# Editing a minibinder against a transposase helix-turn-helix domain

The target was a helix-turn-helix domain from a cyanobacterial (Cyanophyceae) transposase-family protein. Its binding site was mostly helical, with aliphatic and aromatic side chains flanked by charged ones. The binder was an 83-residue helical miniprotein.

Target sequence: MKFWRAKQLTSRKFKRLTGVSRRTFQEMVGLVKAHEKKKKKSGRRPKLIIEDKVLMVIQYWREYRTYYHIGLDFGLSESAVCRIVFKIENILNFVKKV

Starting binder: MPLTDAERRRLEMDYALAQVRAGHLFHEAMRRASPPDRERFRREIEALKAAQVDPETAPYAEVMRQIRRLERYSRDVRRALAQ

The two are predicted to dock like this:
């Protein structure tokens, strides 16, 4: 599920579908956004925003989805999903000391 | 004495991050580990997912127990993949 659809949910429904509270999700997104600002990127293309990437990581854990099935949902190859999940996980583990 | 809101938020975040790390290492194990290790790590991640608790409402000690289980899993996978 992509973020533009997830953001329309009530907090209760968001938690039921993602397995995390909206508060926790927003904090995870904030950590990744703070990290990405250090790495100044130009020419970014909005196929996936940071919220989508964090949702992808949560779905990977919560729903037993393969890289293939997640790729179908987000219009990405398995290798692209693997790279995104690996990157986001590393960012979250690096900055989790808050 | 119940947790403060700030303590509860930290517990929720710590649990979510432990789950993300374990899930990532599970998928690395499925790609890189030996067949016996893949079978073991698959069985263990399924047990961890089945034992999930709601970090918003579960007792502090129970959530911490699940975090420690996830951290042990992650260490075990890293060790196996480092050979």
């Amino acid at each position: 599920m992509k973020f533009w659809r997830a953001k329309q949910l009530t907090s209760r429904k968001f938690k039921r579908l993602t397995g995390v509270s909206r508060r926790t999700f927003q904090e995870m997104v904030g950590l990744v956004k703070a990290h990405e600002k250090k790495k100044k990127k130009s020419g970014r293309r909005p196929k996936l925003i940071i919220e989508d990437k964090v949702l992808m990581v949560i779905q990977y854990w919560r729903e037993y989805r393969t890289y293939y099935h997640i790729g179908l949902d987000f219009g990405l190859s398995e290798s692209a999903v693997c790279r995104i999940v690996f990157k986001i996980e590393n960012i979250l583990n690096f900055v989790k000391k808050v | 004495m119940p947790l403060t809101d700030a303590e509860r938020r930290r517990l929720e975040m710590d649990y979510a991050l432990a789950q993300v790390r374990a899930g990532h290492l599970f998928h690395e194990a499925m790609r890189r580990a030996s067949p016996p290790d893949r079978e073991r790590f698959r069985r263990e991640i399924e047990a961890l997912k089945a034992a999930q608790v709601d970090p918003e409402t579960a007792p502090y000690a129970e959530v911490m127990r699940q975090i420690r289980r996830l951290e042990r899993y992650s260490r075990d996978v890293r060790r196996a993949l480092a050979q």

The binder's first helix ran across the site, while its other two helices converged on target Trp61. Every structure, gain, loss and neutral effect described here was a computational estimate, not a measurement. Each design was built on, and compared with, the best so far, called the working design. Edited residues always belong to the binder, and their contact partners to the target.

## H27N + E62A

Binder His27 lay against target Tyr60, while Glu62 had no lasting partner. The prediction was essentially unchanged, and neither edit was kept. Asn27 still met Tyr60, suggesting that this contact did not need a ring.

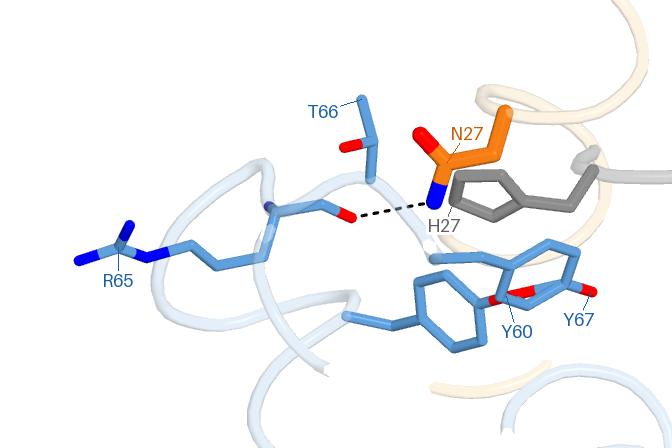
H27N near target Tyr60, Arg65 and Tyr67, with the old side chain gray, the new one orange and target residues blue. The close-ups each come from a single predicted structure, whose polar contacts are dashed; the text counts only contacts that most of the models share.

## A16D + Q19N

Binder Ala16 grazed target Val20, Thr24 and Met28, and Gln19 rested on Trp61. The pair was predicted to destabilize the complex severely and was dropped. No reliable binding mode emerged. Aspartate may have put a charge in a tight, largely nonpolar spot, and asparagine may have fallen short of Trp61.

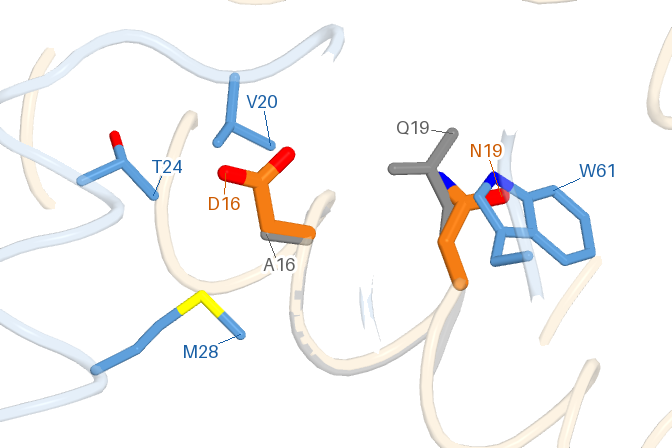
A16D + Q19N laid onto the earlier pose, with target Val20, Thr24, Met28 and Trp61.

## H24Y + R78E

Binder His24 touched target Phe86; Arg78 made no steady contact. The modelled interface improved, and this became the working design. Tyr24 spanned target Val85, Phe86 and Glu89, and binder Arg21 settled against Glu89, although hydrogen bonds to target Thr24 and Asn93 disappeared. With Glu78 also lacking a partner, the larger ring was the likelier, though not isolated, cause.

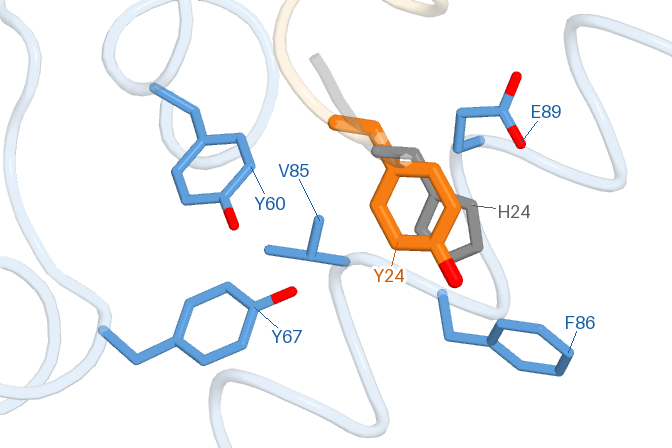
H24Y beside target Val85, Phe86 and Glu89.

## R9Y + K49D + E56Y

Binder Arg9 lay against target Arg23 despite their like charges. Lys49 touched Tyr64 and hydrogen-bonded to the Arg62 backbone, and Glu56 paired with Lys15. This design came out far behind in the prediction, without a dependable pose. Aspartate could not replace lysine as a hydrogen-bond donor, nor tyrosine keep the salt bridge, so several losses may have compounded.

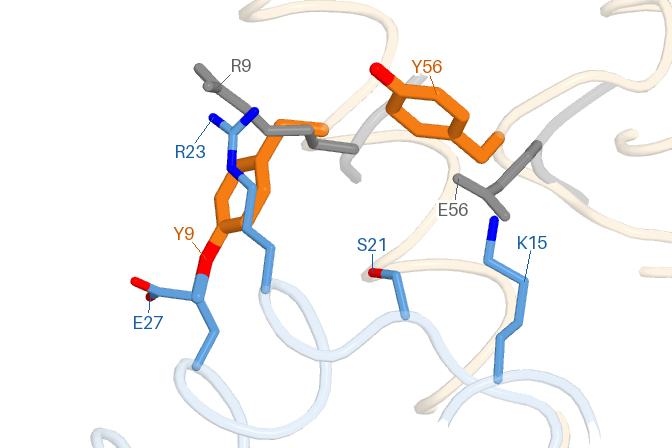
R9Y and E56Y near target Lys15, Arg23 and Glu27.

## Q19L + Y24R

Binder Gln19 contacted target Trp61, and Tyr24 covered Val85, Phe86 and Glu89. These edits were expected to hurt and were discarded. Both new residues kept those partners, and Arg24 added a salt bridge to Glu89, but binder Arg21 left target Asn93. An ion pair may have been poor compensation for an aromatic face, though Leu19 could share the blame.

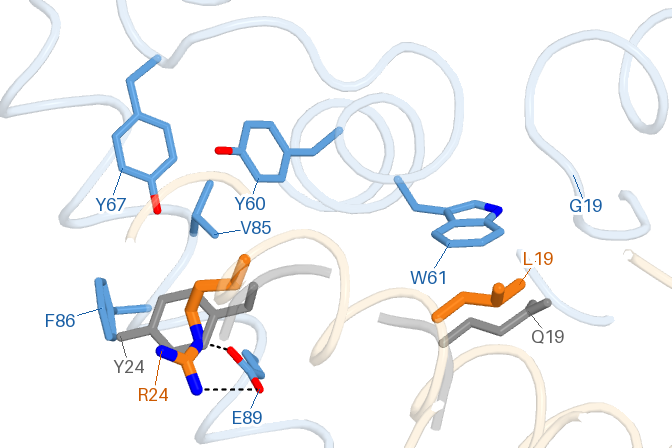
Y24R and Q19L with target Trp61, Val85, Phe86 and Glu89.

## E12D + M13L + F26M

Binder Glu12 paired with target Arg23, Met13 lay across Thr24, Glu27 and Met28, and Phe26 leaned on Tyr64. The modelled interface deteriorated, so the working design stood. The binder shifted: Asp12 bonded to target Ser21, Thr24 and Arg62, Leu13 lacked the Met28 contact, and Met26 only brushed Tyr60. Binder Val20 and Arg21 lost target Val57 and Glu89, respectively, which probably outweighed the new bonds.

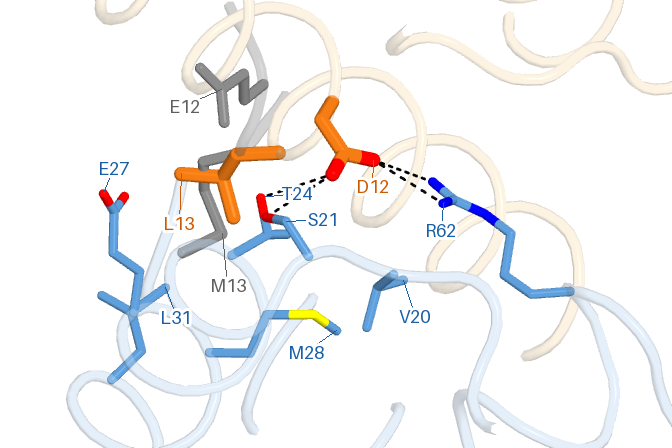
M13L and E12D near target Ser21, Thr24, Glu27, Met28 and Arg62.

## D5P + Y24H + H27R

Binder Asp5 formed a salt bridge with target Arg23, and Tyr24 covered the Val85 and Phe86 patch. His27 touched Tyr60 and Tyr64 and bonded to the Arg65 backbone. The combination was predicted to destabilize the complex and was set aside. Arg27 additionally reached Tyr67, but Pro5 had no partner and His24 missed Val85, again suggesting the value of a larger ring.

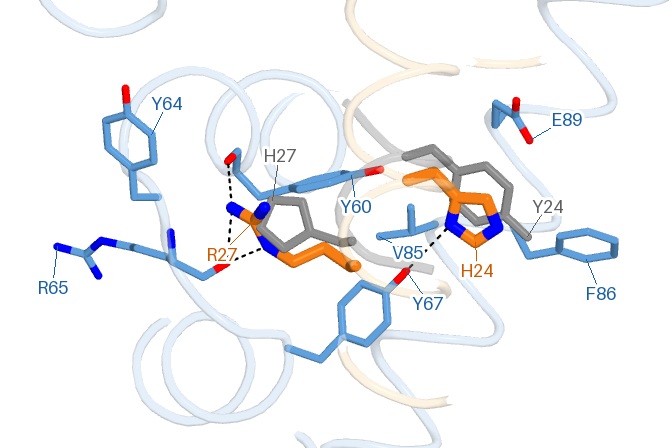
Y24H and H27R among target Tyr60, Tyr64, Tyr67, Val85 and Phe86.

## L17D + I45Y

Binder Leu17 nestled among target Met28, Leu92 and Lys96, while Ile45 met Trp61 and Tyr64. The design fell far behind in the prediction and gave no trustworthy pose. Burying a carboxylate among greasy side chains was a plausible cause, as was crowding by Tyr45.

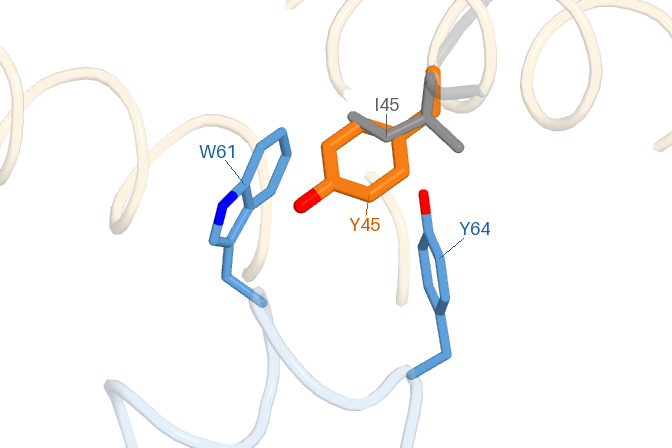
I45Y laid onto the earlier pose, beside target Trp61 and Tyr64.

## R21Q + E46P

Binder Arg21 salt-bridged to target Glu89 and touched Asn93; Glu46 contacted Tyr64. The modelled interface worsened, and neither edit survived. Gln21 hydrogen-bonded to Asn93 but could not form the ion pair. Pro46 lost its partner and may have distorted the second helix, while binder His27 lost target Tyr64 and Arg65.

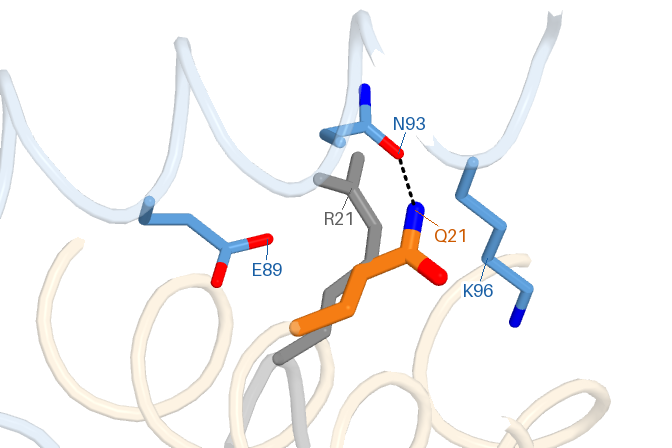
R21Q near target Glu89, Asn93 and Lys96.

## V20R + Y24M

Binder Val20 sat on target Val57, one helical turn from Tyr24 on its Val85 and Phe86 patch. These edits were expected to hurt badly and were rejected. Arg20 reached widely, bonding to target Tyr67 and Glu89, but binder Arg21 lost Glu89 and Asn93, and Met24 left the patch. The long arginine seemed to displace useful contacts, with no ring left to hold the patch.

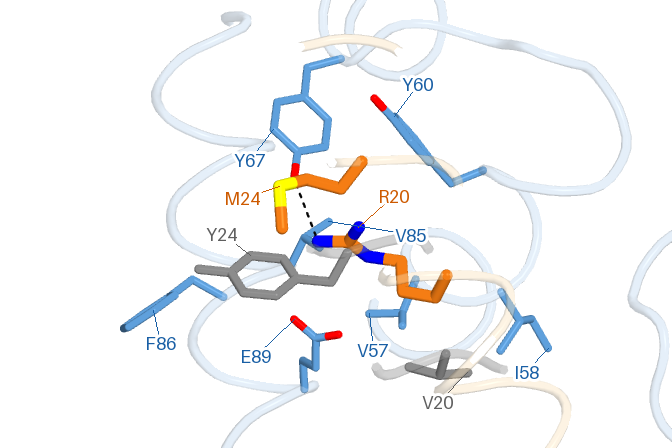
V20R and Y24M with target Val57, Tyr67, Val85, Phe86 and Glu89.

## M13L + V20T + H27N

Binder Met13 touched target Thr24, Glu27 and Met28, and Val20 touched Val57. His27 engaged Tyr60, Tyr64 and the Arg65 backbone. The trio was predicted to stabilize the complex and became the working design. Leu13 moved to target Leu31, Thr20 kept Val57, Asn27 made only glancing contacts, and binder Lys49 bonded to the target Trp61 backbone. The leucine pairing may have helped, but M13L had earlier featured in a loss, and the contacts singled out no cause.

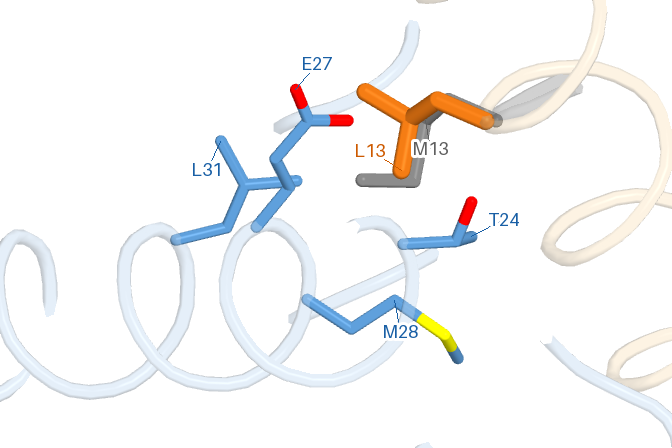
M13L near target Thr24, Glu27, Met28 and Leu31.

## L13V + R21L + G23E

Binder Leu13 met target Leu31, Arg21 held Glu89 and Asn93, and Gly23 skimmed Tyr60. This set came out far behind in the prediction, with no credible binding mode. Leucine could not preserve the salt bridge, and glutamate probably needed more room than position 23 offered.

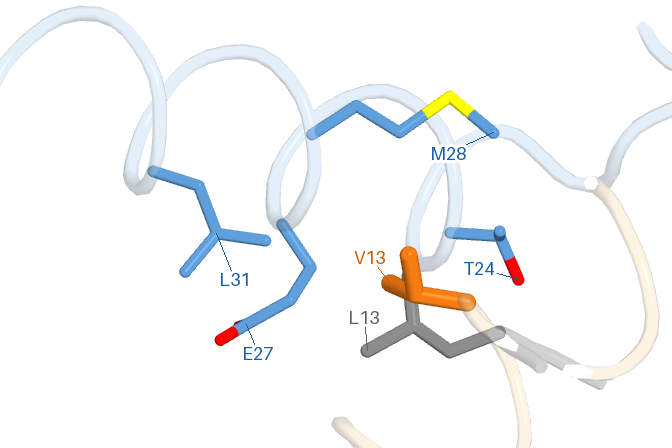
L13V near target Met28 and Leu31.

## T20V + I45T

Binder Thr20 rested on target Val57, and Ile45 on Trp61. The modelled interface held level, and the working design stayed. Val20 touched Val57 and Ile58, while Thr45 retained Trp61. Unless the effects cancelled, both positions tolerated either polar or nonpolar β-branched residues.

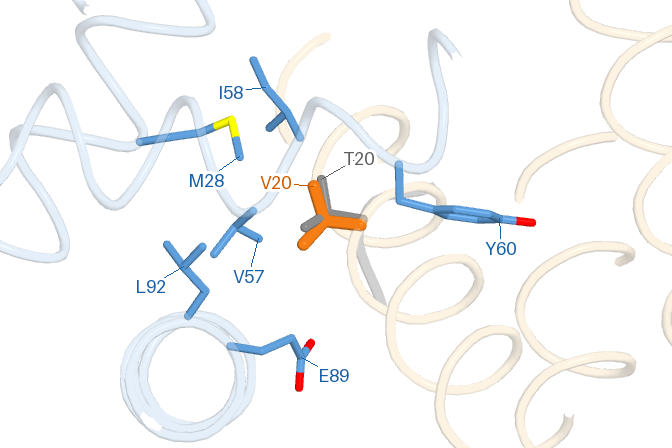
T20V beside target Met28, Val57 and Ile58.

## L13F + G23L + E28Q

Binder Leu13 contacted target Leu31, Gly23 lay just off Tyr60, and Glu28 hydrogen-bonded to Tyr67. The edits were predicted to destabilize the complex strongly and were not retained. Phe13 reached Met28 as well as Leu31, and Leu23 met Trp61, but Gln28 lost the hydrogen bond. The added bulk may have kept the helix from seating well.

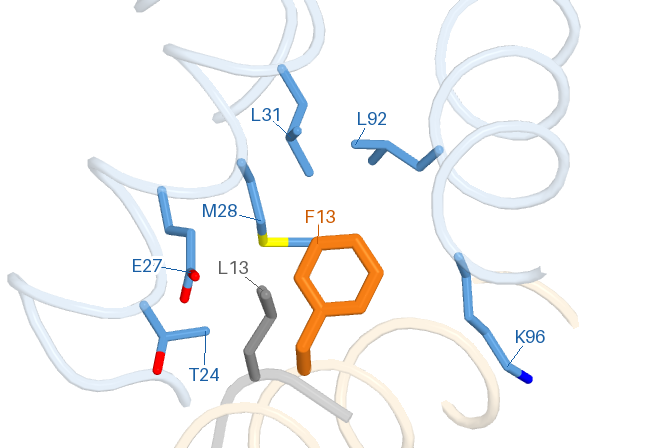
L13F near target Met28, Leu31 and Leu92.

## G23A + K49Q

Binder Gly23 was barely in reach of target Tyr60, while Lys49 lay on Trp61 and bonded to its backbone. The prediction hardly moved, so the working design remained. Ala23 touched Trp61, and Gln49 kept Trp61 while hydrogen-bonding to Tyr64. Binder Arg21 lost its salt bridge, perhaps offsetting these gains. A methyl group apparently fitted at position 23.

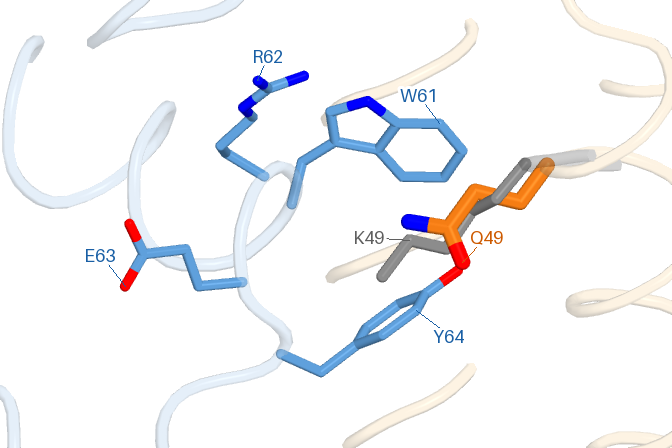
K49Q beside target Trp61, Arg62 and Tyr64.

## R21E + E56Y

Binder Arg21 and Glu56 formed salt bridges with target Glu89 and Lys15, respectively. Replacing them was expected to hurt greatly, and no convincing pose was found. Neither ion pair could survive, and Glu21 would probably have repelled Glu89.

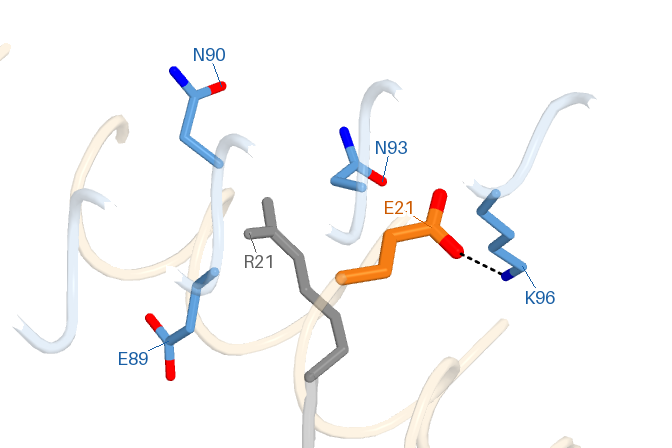
R21E near target Glu89, Asn93 and Lys96.

## Y24W + D54N

Binder Tyr24 covered target Val85, Phe86 and Glu89, and Asp54 paired with Lys15. This design came out ahead in the prediction and became the working design. Trp24 kept the patch, extended to Tyr60 and hydrogen-bonded to Tyr67, while Asn54 held Lys15 through a hydrogen bond. Binder Thr20 and Arg31 gained target Met28 and Tyr67, respectively. The indole's broad face and NH donor offered the likeliest explanation, although the edits were not separated.

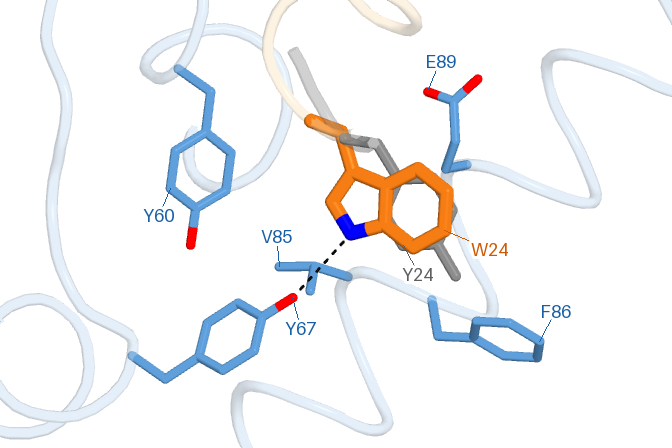
Y24W among target Tyr60, Tyr67, Val85, Phe86 and Glu89.

## R9Y + L17I + E56D

Binder Arg9 lay by target Arg23 and paired with Glu27. Leu17 touched Met28, Leu92 and Lys96, and Glu56 paired with Lys15. The modelled interface deteriorated sharply, and the edits were dropped. Tyr9 traded the salt bridge for a hydrogen bond, while Asp56 kept its ion pair. Ile17 and binder Thr20 both lost target Met28, and binder Asn54 lost Lys15. Branching nearer the backbone may have spoiled the fit at position 17.

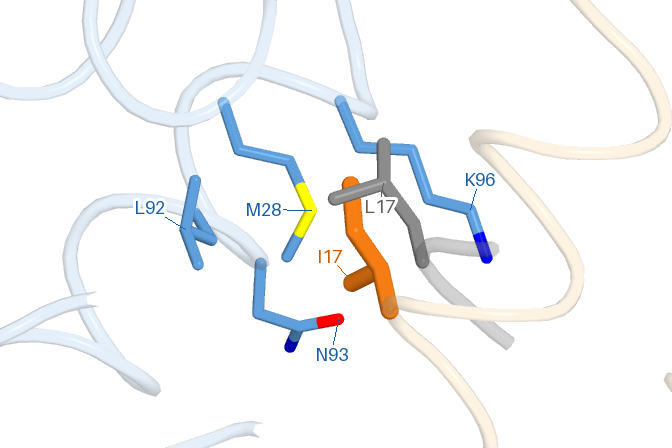
L17I near target Met28, Leu92 and Lys96.

## T20V + W24Y + N27H

Binder Thr20 touched target Met28, Val57 and Ile58. Trp24 bridged the Phe86 patch to Tyr60 and Tyr67, and Asn27 lay on Tyr60. These reversions were predicted to destabilize the complex and were not adopted. His27 gained Tyr64 and a bond to the Tyr60 backbone, but Val20 lost Met28 and Tyr24 lost both tyrosines. Since the exchanges at 20 and 27 had each appeared in neutral designs, losing the indole probably mattered most.

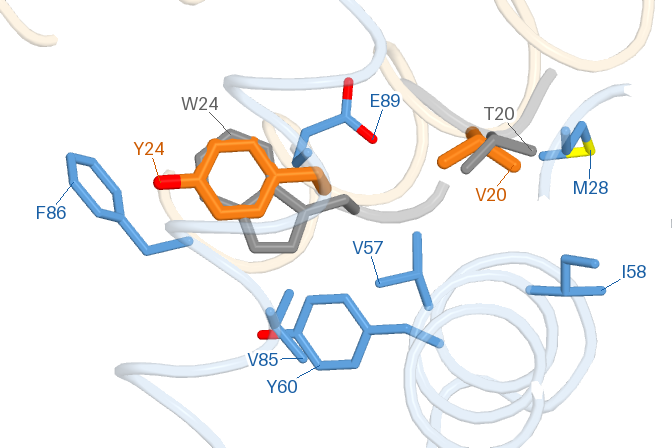
W24Y and T20V with target Met28, Val57, Tyr60, Val85 and Phe86.

## What this target wants from a binder

The best design carried M13L + V20T + H24W + H27N + D54N + R78E and came out far ahead of the start in the prediction.

Final binder: MPLTDAERRRLELDYALAQTRAGWLFNEAMRRASPPDRERFRREIEALKAAQVNPETAPYAEVMRQIRRLERYSRDVERALAQ

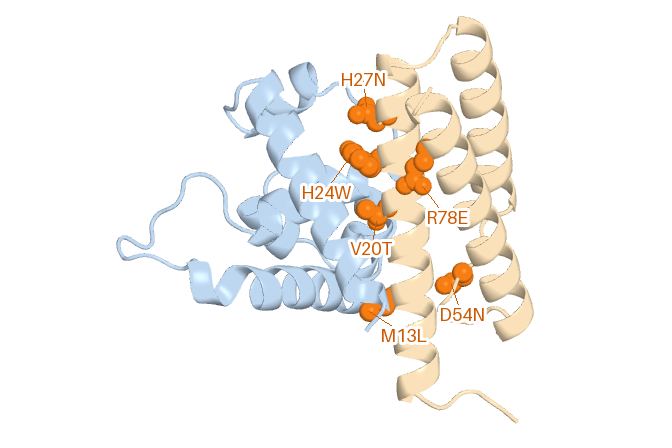
The final complex, with the target pale blue, the binder pale orange and side chains that differ from the start as orange spheres.

Because edits always came in groups, these preferences were inferred. The predictions favored a large aromatic residue at binder position 24, especially tryptophan, covering target Val85 and Phe86 and reaching Tyr60 and Tyr67. Along the same helix they favored leucine at 17 against target Met28 and Leu92, threonine or valine at 20 against Val57, and arginine at 21 opposite Glu89. Leucine or methionine served at 13, and positions 16 and 23 seemed best kept small.

Binder Gln19, Ile45, Lys49 and Leu70 gathered around target Trp61, where threonine at 45 and glutamine at 49 appeared acceptable. At the edges, the favored designs retained binder Arg9 near target Glu27, Glu28 by target Tyr67, and Glu56 opposite target Lys15.

The predictions argued against aspartate at binder positions 16, 17 or 49, bulk at 20 or 23, a nonaromatic residue at 24, and replacing Arg21. New polar bonds generally did not rescue a design that had given up its central packing.